Scientist: The target is a CspA family cold shock protein from Rhodobacterales.

Target sequence: MMDGIVLWVDAESDKAMIWCSDHGDLAYVSSAEALVGTTTMPEVGTMVSIKTRIVNGIRFCYQLTPLQRNAAPELAQALRNIAAA

Starting minibinder: SLFKFLIDKLIEQANEFLKLKKVNKKFIKILKKAKKDKKNFTKETFEELIDIVRKYGKKPGLMSEDQTDFLIMAIKTAGEQAPDVRKEYFPNQ

Predicted structure:
């Protein structure tokens, strides 16, 4: 659905916060059930593909797939620029 | 910077979720001070923000459990970027 970057992970609770390529709301991973192809949350800075739905004002990520290739190198650079600003 | 970006997103979400004007204003005032200088995001400030969200989230009908959890996670995400909070709560993350 869209690309994102993992901003923060709480491995003990299997929760994560994702920066979304649309520059909108942060995406929230509430459980490991969202993970595809892995049983552990990707580390901070990982490029991911996400499927989201908005429920009660929260952008939930219900499907998170770590990208096997850097699908948007310019986006990754733009996110680093935001982090540096 | 990443910290300022995270604070801006936290402000946006708090304005959506913390609807009681007095609680919202207190919460936002703390965040704006932290945005001006990351050193203002102290251990005590982090704990105060968490406490506000937890107390507000316990009130029936005001905020869902998921909204409460989301705000707490967003505060932790910003806290990871603040040295005083990181040292106390996130030493090797």
């Amino acid at each position: 659905m869209m690309d994102g970057i993992v901003l923060w992970v709480d491995a003990e609770s299997d929760k994560a916060m994702i920066w979304c390529s649309d520059h909108g709301d942060l995406a929230y991973v509430s459980s490991a059930e969202a993970l595809v192809g892995t049983t552990t949350m990707p580390e901070v800075g990982t490029m991911v593909s996400i499927k989201t739905r908005i429920v009660n004002g929260i952008r939930f990520c219900y499907q998170l797939t770590p990208l096997q290739r850097n699908a948007a190198p310019e986006l990754a650079q733009a996110l680093r620029n935001i982090a540096a600003a | 910077s990443l910290f300022k970006f995270l604070i801006d997103k936290l402000i946006e979400q708090a304005n959506e979720f913390l609807k009681l004007k007095k609680v919202n204003k207190k919460f936002i005032k703390i965040l704006k001070k932290a945005k001006k200088d990351k050193k203002n995001f102290t251990k005590e400030t982090f704990e105060e923000l968490i406490d506000i969200v937890r107390k507000y989230g316990k009130k029936p009908g005001l905020m869902s459990e998921d909204q409460t959890d989301f705000l707490i996670m967003a505060i932790k995400t910003a806290g990871e970027q603040a040295p005083d909070v990181r040292k106390e709560y996130f030493p090797n993350q």

Colleague: All structures and changes in binding here are predictions, not measurements.

Scientist: What happens with Ser1Met at the binder's N-terminus plus Asp66Met in helix 4?

Colleague: The mutant underperforms the start in silico. Position 1 loses its faint contact with target Ala83 and Ala84, while Met66 reaches beyond target Phe60 to Val55 and Ile58. Either mutation could be responsible, and neither is kept.

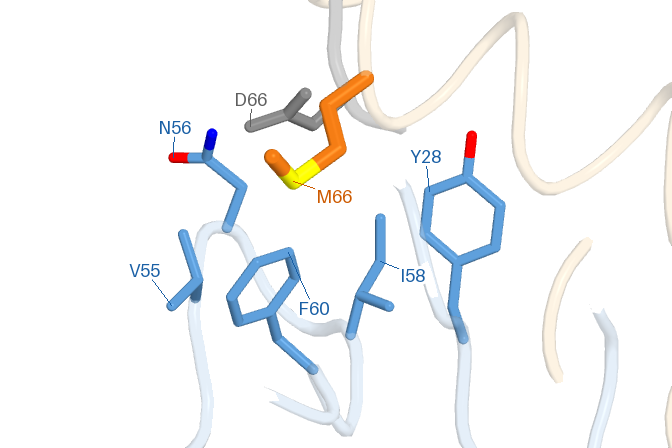
Asp66Met near target Val55, Ile58 and Phe60, with the old side chain gray, the new one orange and target residues blue. The close-ups each come from a single predicted structure, whose polar contacts are dashed; the discussion ignores those that don't recur across predictions.

Scientist: What about Glu16Arg, in helix 1?

Colleague: That is a predicted gain, and it becomes the running best. Glutamate only grazes target Gly57, whereas arginine hydrogen-bonds to that backbone and forms a salt bridge with target Asp25. A positive charge probably suits this acidic loop better.

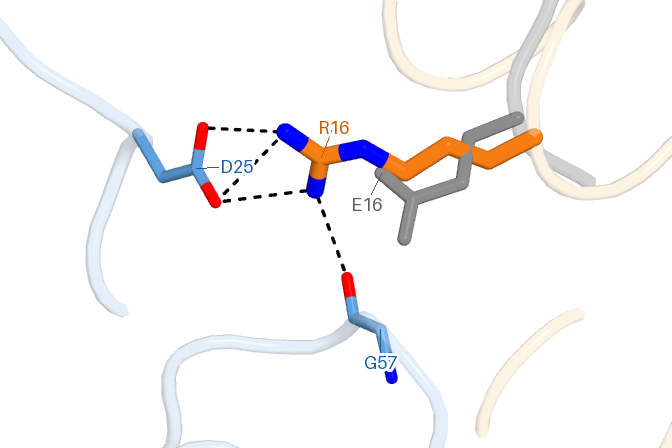
Glu16Arg with target Asp25 and Gly57.

Scientist: And Phe70Asp, in helix 4?

Colleague: Predicted binding is greatly reduced. Phenylalanine rests against target Met17, Tyr28 and Ile58, but with aspartate the binder cannot be placed reliably. Burying a charge in that hydrophobic patch is likely costly, so Phe70 stays.

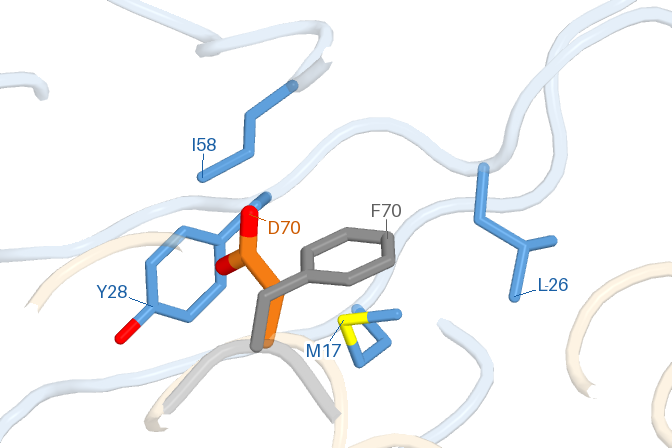
Phe70Asp overlaid on the earlier design's pose, with target Met17, Tyr28 and Ile58.

Scientist: How does Lys76Leu fare, further along that helix?

Colleague: It is predicted to be deleterious and is dropped. Both side chains lie against target Trp8, so the contacts don't explain the difference.

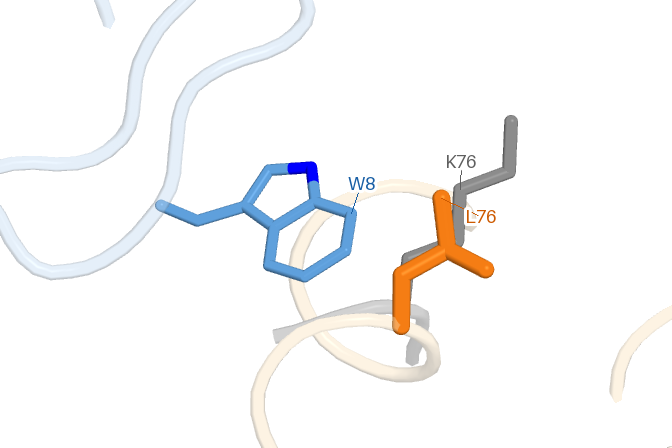
Lys76Leu beside target Trp8.

Scientist: What does Asp66Tyr do?

Colleague: It gives a large predicted loss. Aspartate sits against target Phe60, while the mutant has no dependable binding arrangement. The ring may be awkward to accommodate, and Asp66 remains.

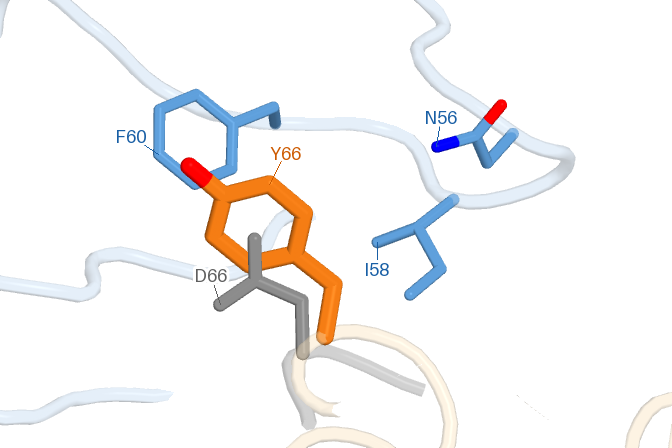
Asp66Tyr with target Asn56, Ile58 and Phe60.

Scientist: And Phe17Gln, in helix 1?

Colleague: Predicted binding is essentially unchanged, so the running best stands. The ring covers target Gly57 and Ile58, whereas glutamine just brushes Ile58. Binder Gln13 gains a hydrogen bond to the target's Gly57 backbone, which may compensate.

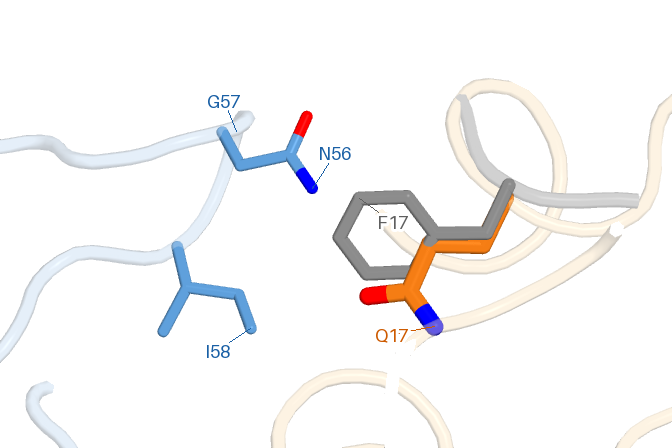
Phe17Gln near target Gly57 and Ile58.

Scientist: What about Lys9Asn, in the same helix?

Colleague: It is predicted to be neutral and is not kept. Lysine hydrogen-bonds to the backbone of target His23 and Gly24 and touches Leu26. Asparagine retains only the Leu26 contact, suggesting those bonds contribute little.

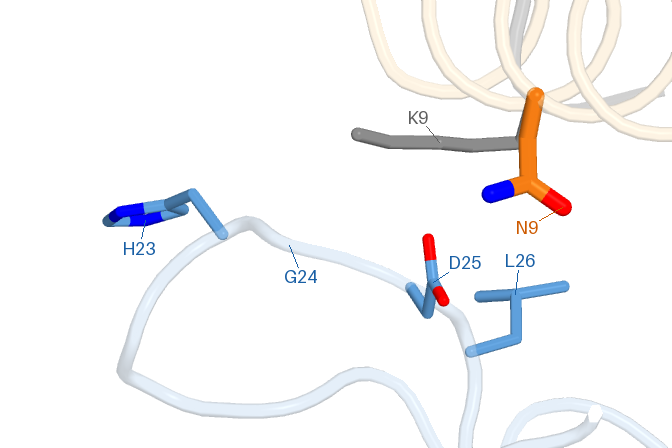
Lys9Asn beside target His23, Gly24 and Leu26.

Scientist: How about Glu80Thr, in helix 4?

Colleague: It outperforms the running best by a wide margin in silico and replaces it. Both residues contact target Trp8, but binder Gln93 now hydrogen-bonds to that tryptophan and binder Thr77 reaches target Met17. Helix 1 gives up some packing on target Leu26 and Ile58. A shorter, uncharged side chain may let the binder settle better around Trp8.

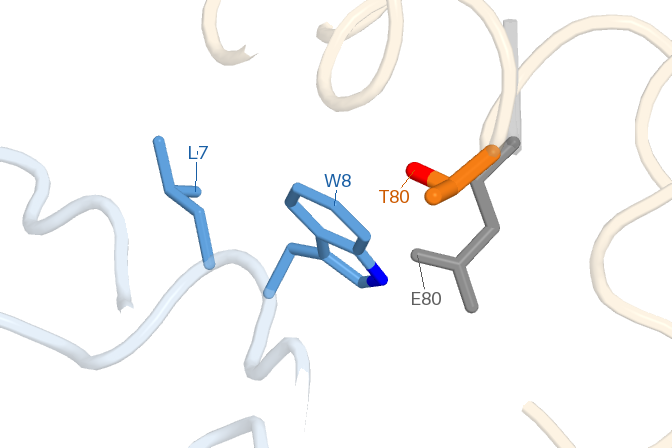
Glu80Thr with target Leu7 and Trp8.

Scientist: What if Leu6Ile in helix 1 comes with Gln67Trp in helix 4?

Colleague: Predicted binding is reduced, and both are discarded. Leu6 contacts target Leu26, whereas isoleucine only skims target Leu7. Trp67 preserves glutamine's hydrogen bond to the target's Asn56 backbone and its contact with Ile58. Binder Lys9 also loses its bond to target Gly24, but this pair alone cannot assign blame.

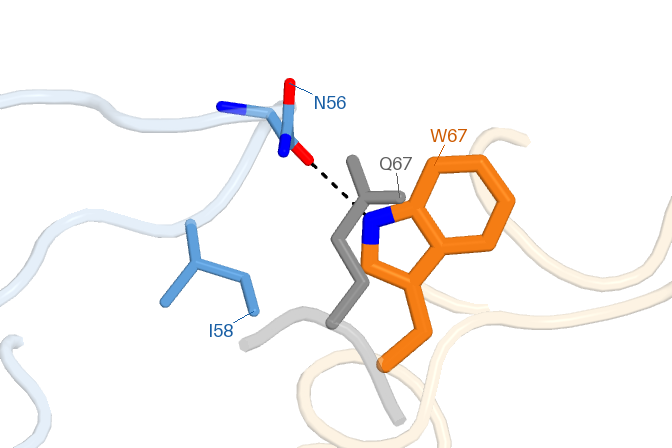
Gln67Trp with target Asn56 and Ile58.

Scientist: And Lys9His?

Colleague: It performs about the same in silico, so lysine stays. Histidine trades the backbone bonds at target His23 and Gly24 for one at Leu26, and lies against Asp25 and Leu26. This loop seems to accept several polar partners.

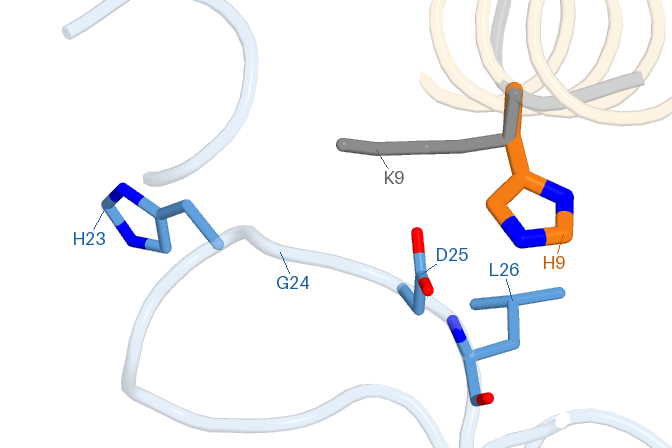
Lys9His beside target His23, Gly24, Asp25 and Leu26.

Scientist: What does Phe70Leu do?

Colleague: It is predicted to be neutral, and the running best holds. Leucine meets the same target residues, Met17, Tyr28 and Ile58. Taken with the aspartate result, this suggests the patch needs a hydrophobic partner, though not necessarily an aromatic one.

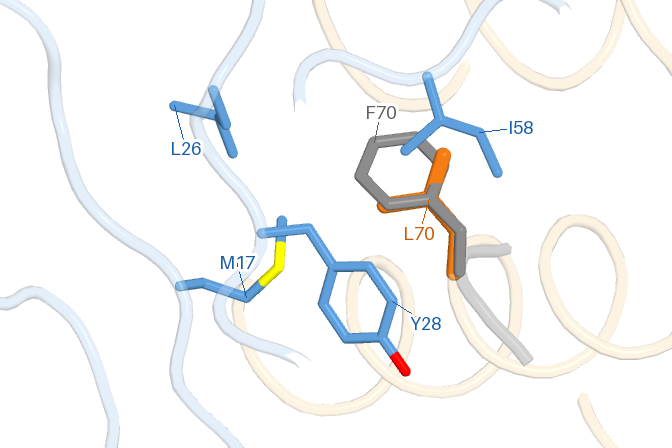
Phe70Leu among target Met17, Tyr28 and Ile58.

Scientist: How about Phe90Ala, in the binder's C-terminal loop?

Colleague: That mutant underperforms severely in silico and is dropped. Phenylalanine leans on target Trp8, while alanine makes no lasting contact, and binder Gln93 loses its hydrogen bond to Trp8. The large ring probably helps hold the binder's tail in place.

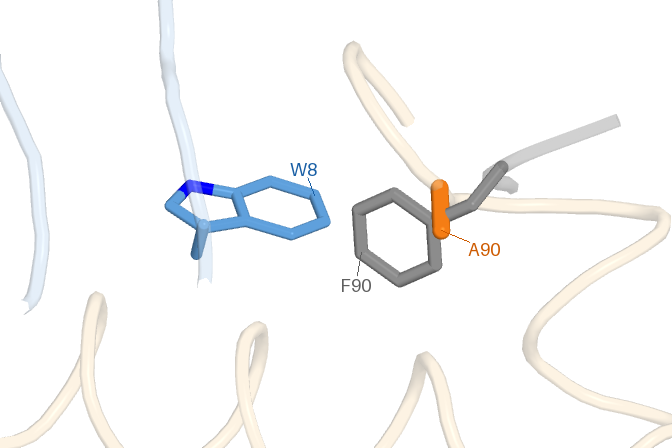
Phe90Ala beside target Trp8, with the old binder overlaid on the new pose.

Scientist: And Gln67Trp by itself?

Colleague: It is a predicted loss, so glutamine stays. Both residues bond to the target's Asn56 backbone and touch Ile58, leaving no clear explanation in the contacts. It does suggest that tryptophan could account for the earlier pair's result without Leu6Ile.

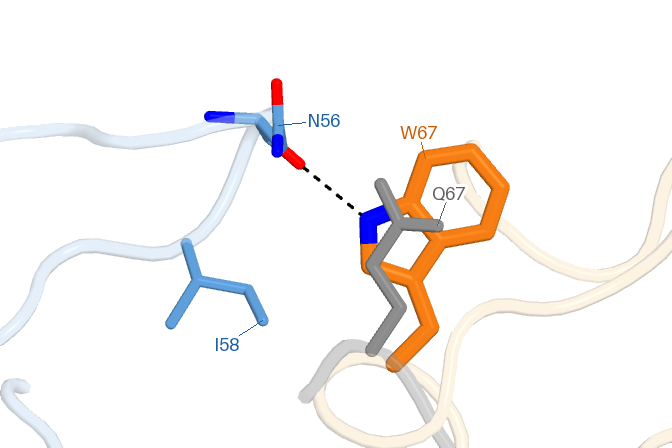
Gln67Trp near target Asn56 and Ile58.

Scientist: What about Gln13Tyr in helix 1 with Met73Ala in helix 4?

Colleague: Predicted binding is improved, and both join the running best. Gln13 has no stable partner, whereas tyrosine reaches the backbone of target Leu26 with a hydrogen bond. Ala73 keeps methionine's contacts with target Trp8 and Tyr28 but gives up Lys15, Ala16 and Met17. Trp8 also loses its packing with binder Thr80 and its bond to binder Gln93. The new bond or the reduced bulk might help, but their effects cannot be separated.

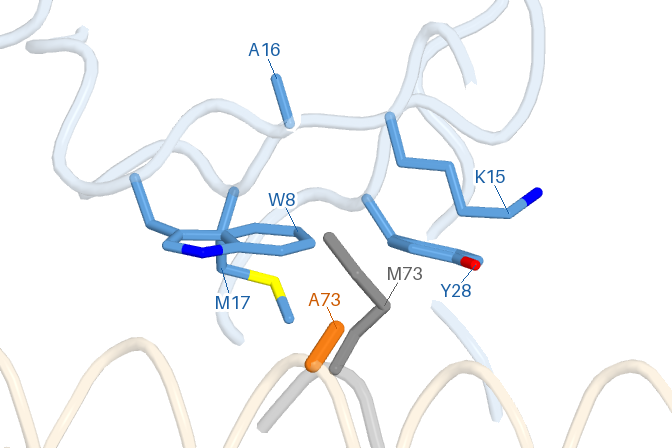
Met73Ala with target Trp8, Lys15, Ala16, Met17 and Tyr28.

Scientist: And Ala73Val from there?

Colleague: Predicted binding is about the same, so alanine stays. Valine restores contact with target Met17 alongside Trp8 and Tyr28, but the extra packing brings no evident benefit.

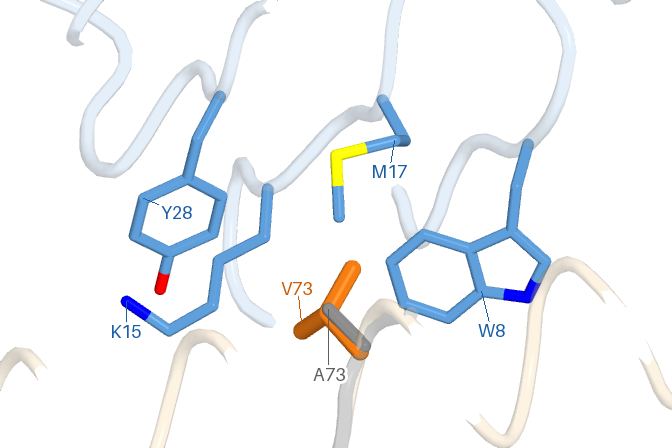
Ala73Val with target Trp8, Met17 and Tyr28.

Scientist: How does Lys76Ser fare?

Colleague: It is neutral in silico and is not carried forward. Serine touches target Trp8, as lysine does, so the positive charge appears dispensable. Given leucine's predicted loss, polarity may matter more, although that mutant has a different background.

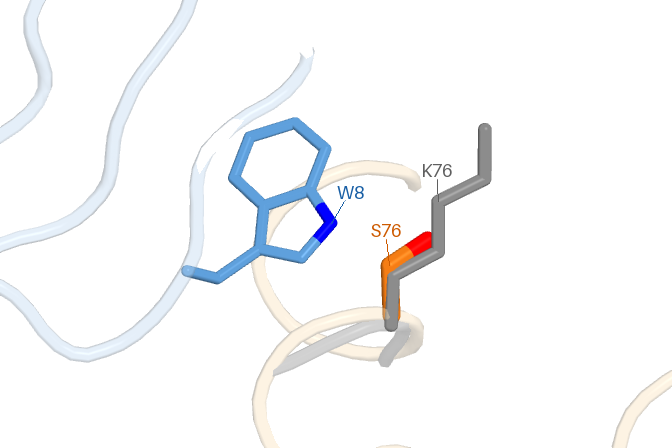
Lys76Ser beside target Trp8.

Scientist: What happens with Ser1Trp plus Asp66Tyr?

Colleague: The pair is predicted to be deleterious and is set aside. In the running best, the Ser1 backbone hydrogen-bonds to the backbone of target Ala83 and Ala85. Trp1 loses those bonds and merely grazes target Trp19. Tyr66 keeps the contact with target Phe60, adds Ile58 and bonds to Asn56. So the ring can fit in this background, but either mutation could carry the cost.

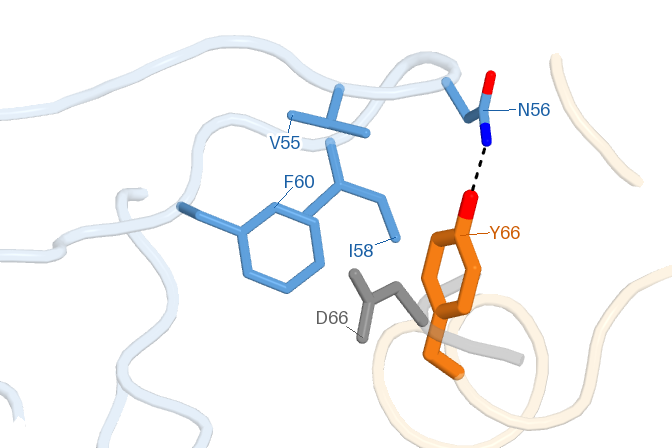
Asp66Tyr among target Val55, Asn56, Ile58 and Phe60.

Scientist: And Asp66Ile with Thr80Ser?

Colleague: Together they leave predicted binding about unchanged, and neither is kept. Isoleucine rests on target Phe60 as aspartate does. Threonine lightly touches target Leu7 and Trp8, and serine only Leu7. Both seem tolerated, unless opposing effects cancel.

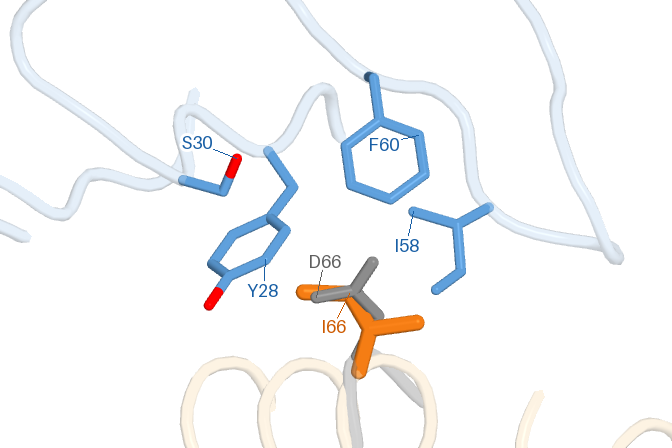
Asp66Ile near target Tyr28, Ile58 and Phe60.

Scientist: Which design is best overall?

Colleague: The one carrying Gln13Tyr, Glu16Arg, Met73Ala and Glu80Thr. It far outperforms the start in silico, and its interface is confidently predicted.

Final sequence: SLFKFLIDKLIEYANRFLKLKKVNKKFIKILKKAKKDKKNFTKETFEELIDIVRKYGKKPGLMSEDQTDFLIAAIKTAGTQAPDVRKEYFPNQ

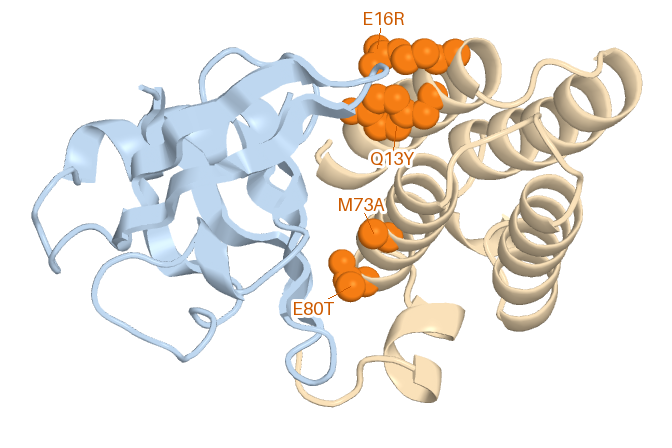
The final complex, with the target pale blue, the binder pale orange and side chains that differ from the start as orange spheres.

Scientist: So what does this target want from a binder?

Colleague: The predictions favor covering its hydrophobic strand residues with helix 4. Binder position 70 needs a nonpolar side chain, phenylalanine or leucine, against target Met17, Tyr28 and Ile58. Around target Trp8, they favor a small, uncharged residue at binder position 80 and a polar one at 76, with alanine or valine sufficient at 73. Binder Phe90 is worth keeping, although its direct contact is not evident in the final model.

On helix 1, they favor Arg16 facing target Asp25 and Gly57, and Tyr13 bonding to target Leu26, with the caveat that tyrosine is only assessed alongside Met73Ala. Binder positions 9 and 17 look more forgiving.

The predictions argue against aspartate at binder position 70, glutamate at 16 or 80, leucine at 76 and alanine at 90. They also disfavor tyrosine at 66 and tryptophan at 67, even where those large rings keep or add contacts.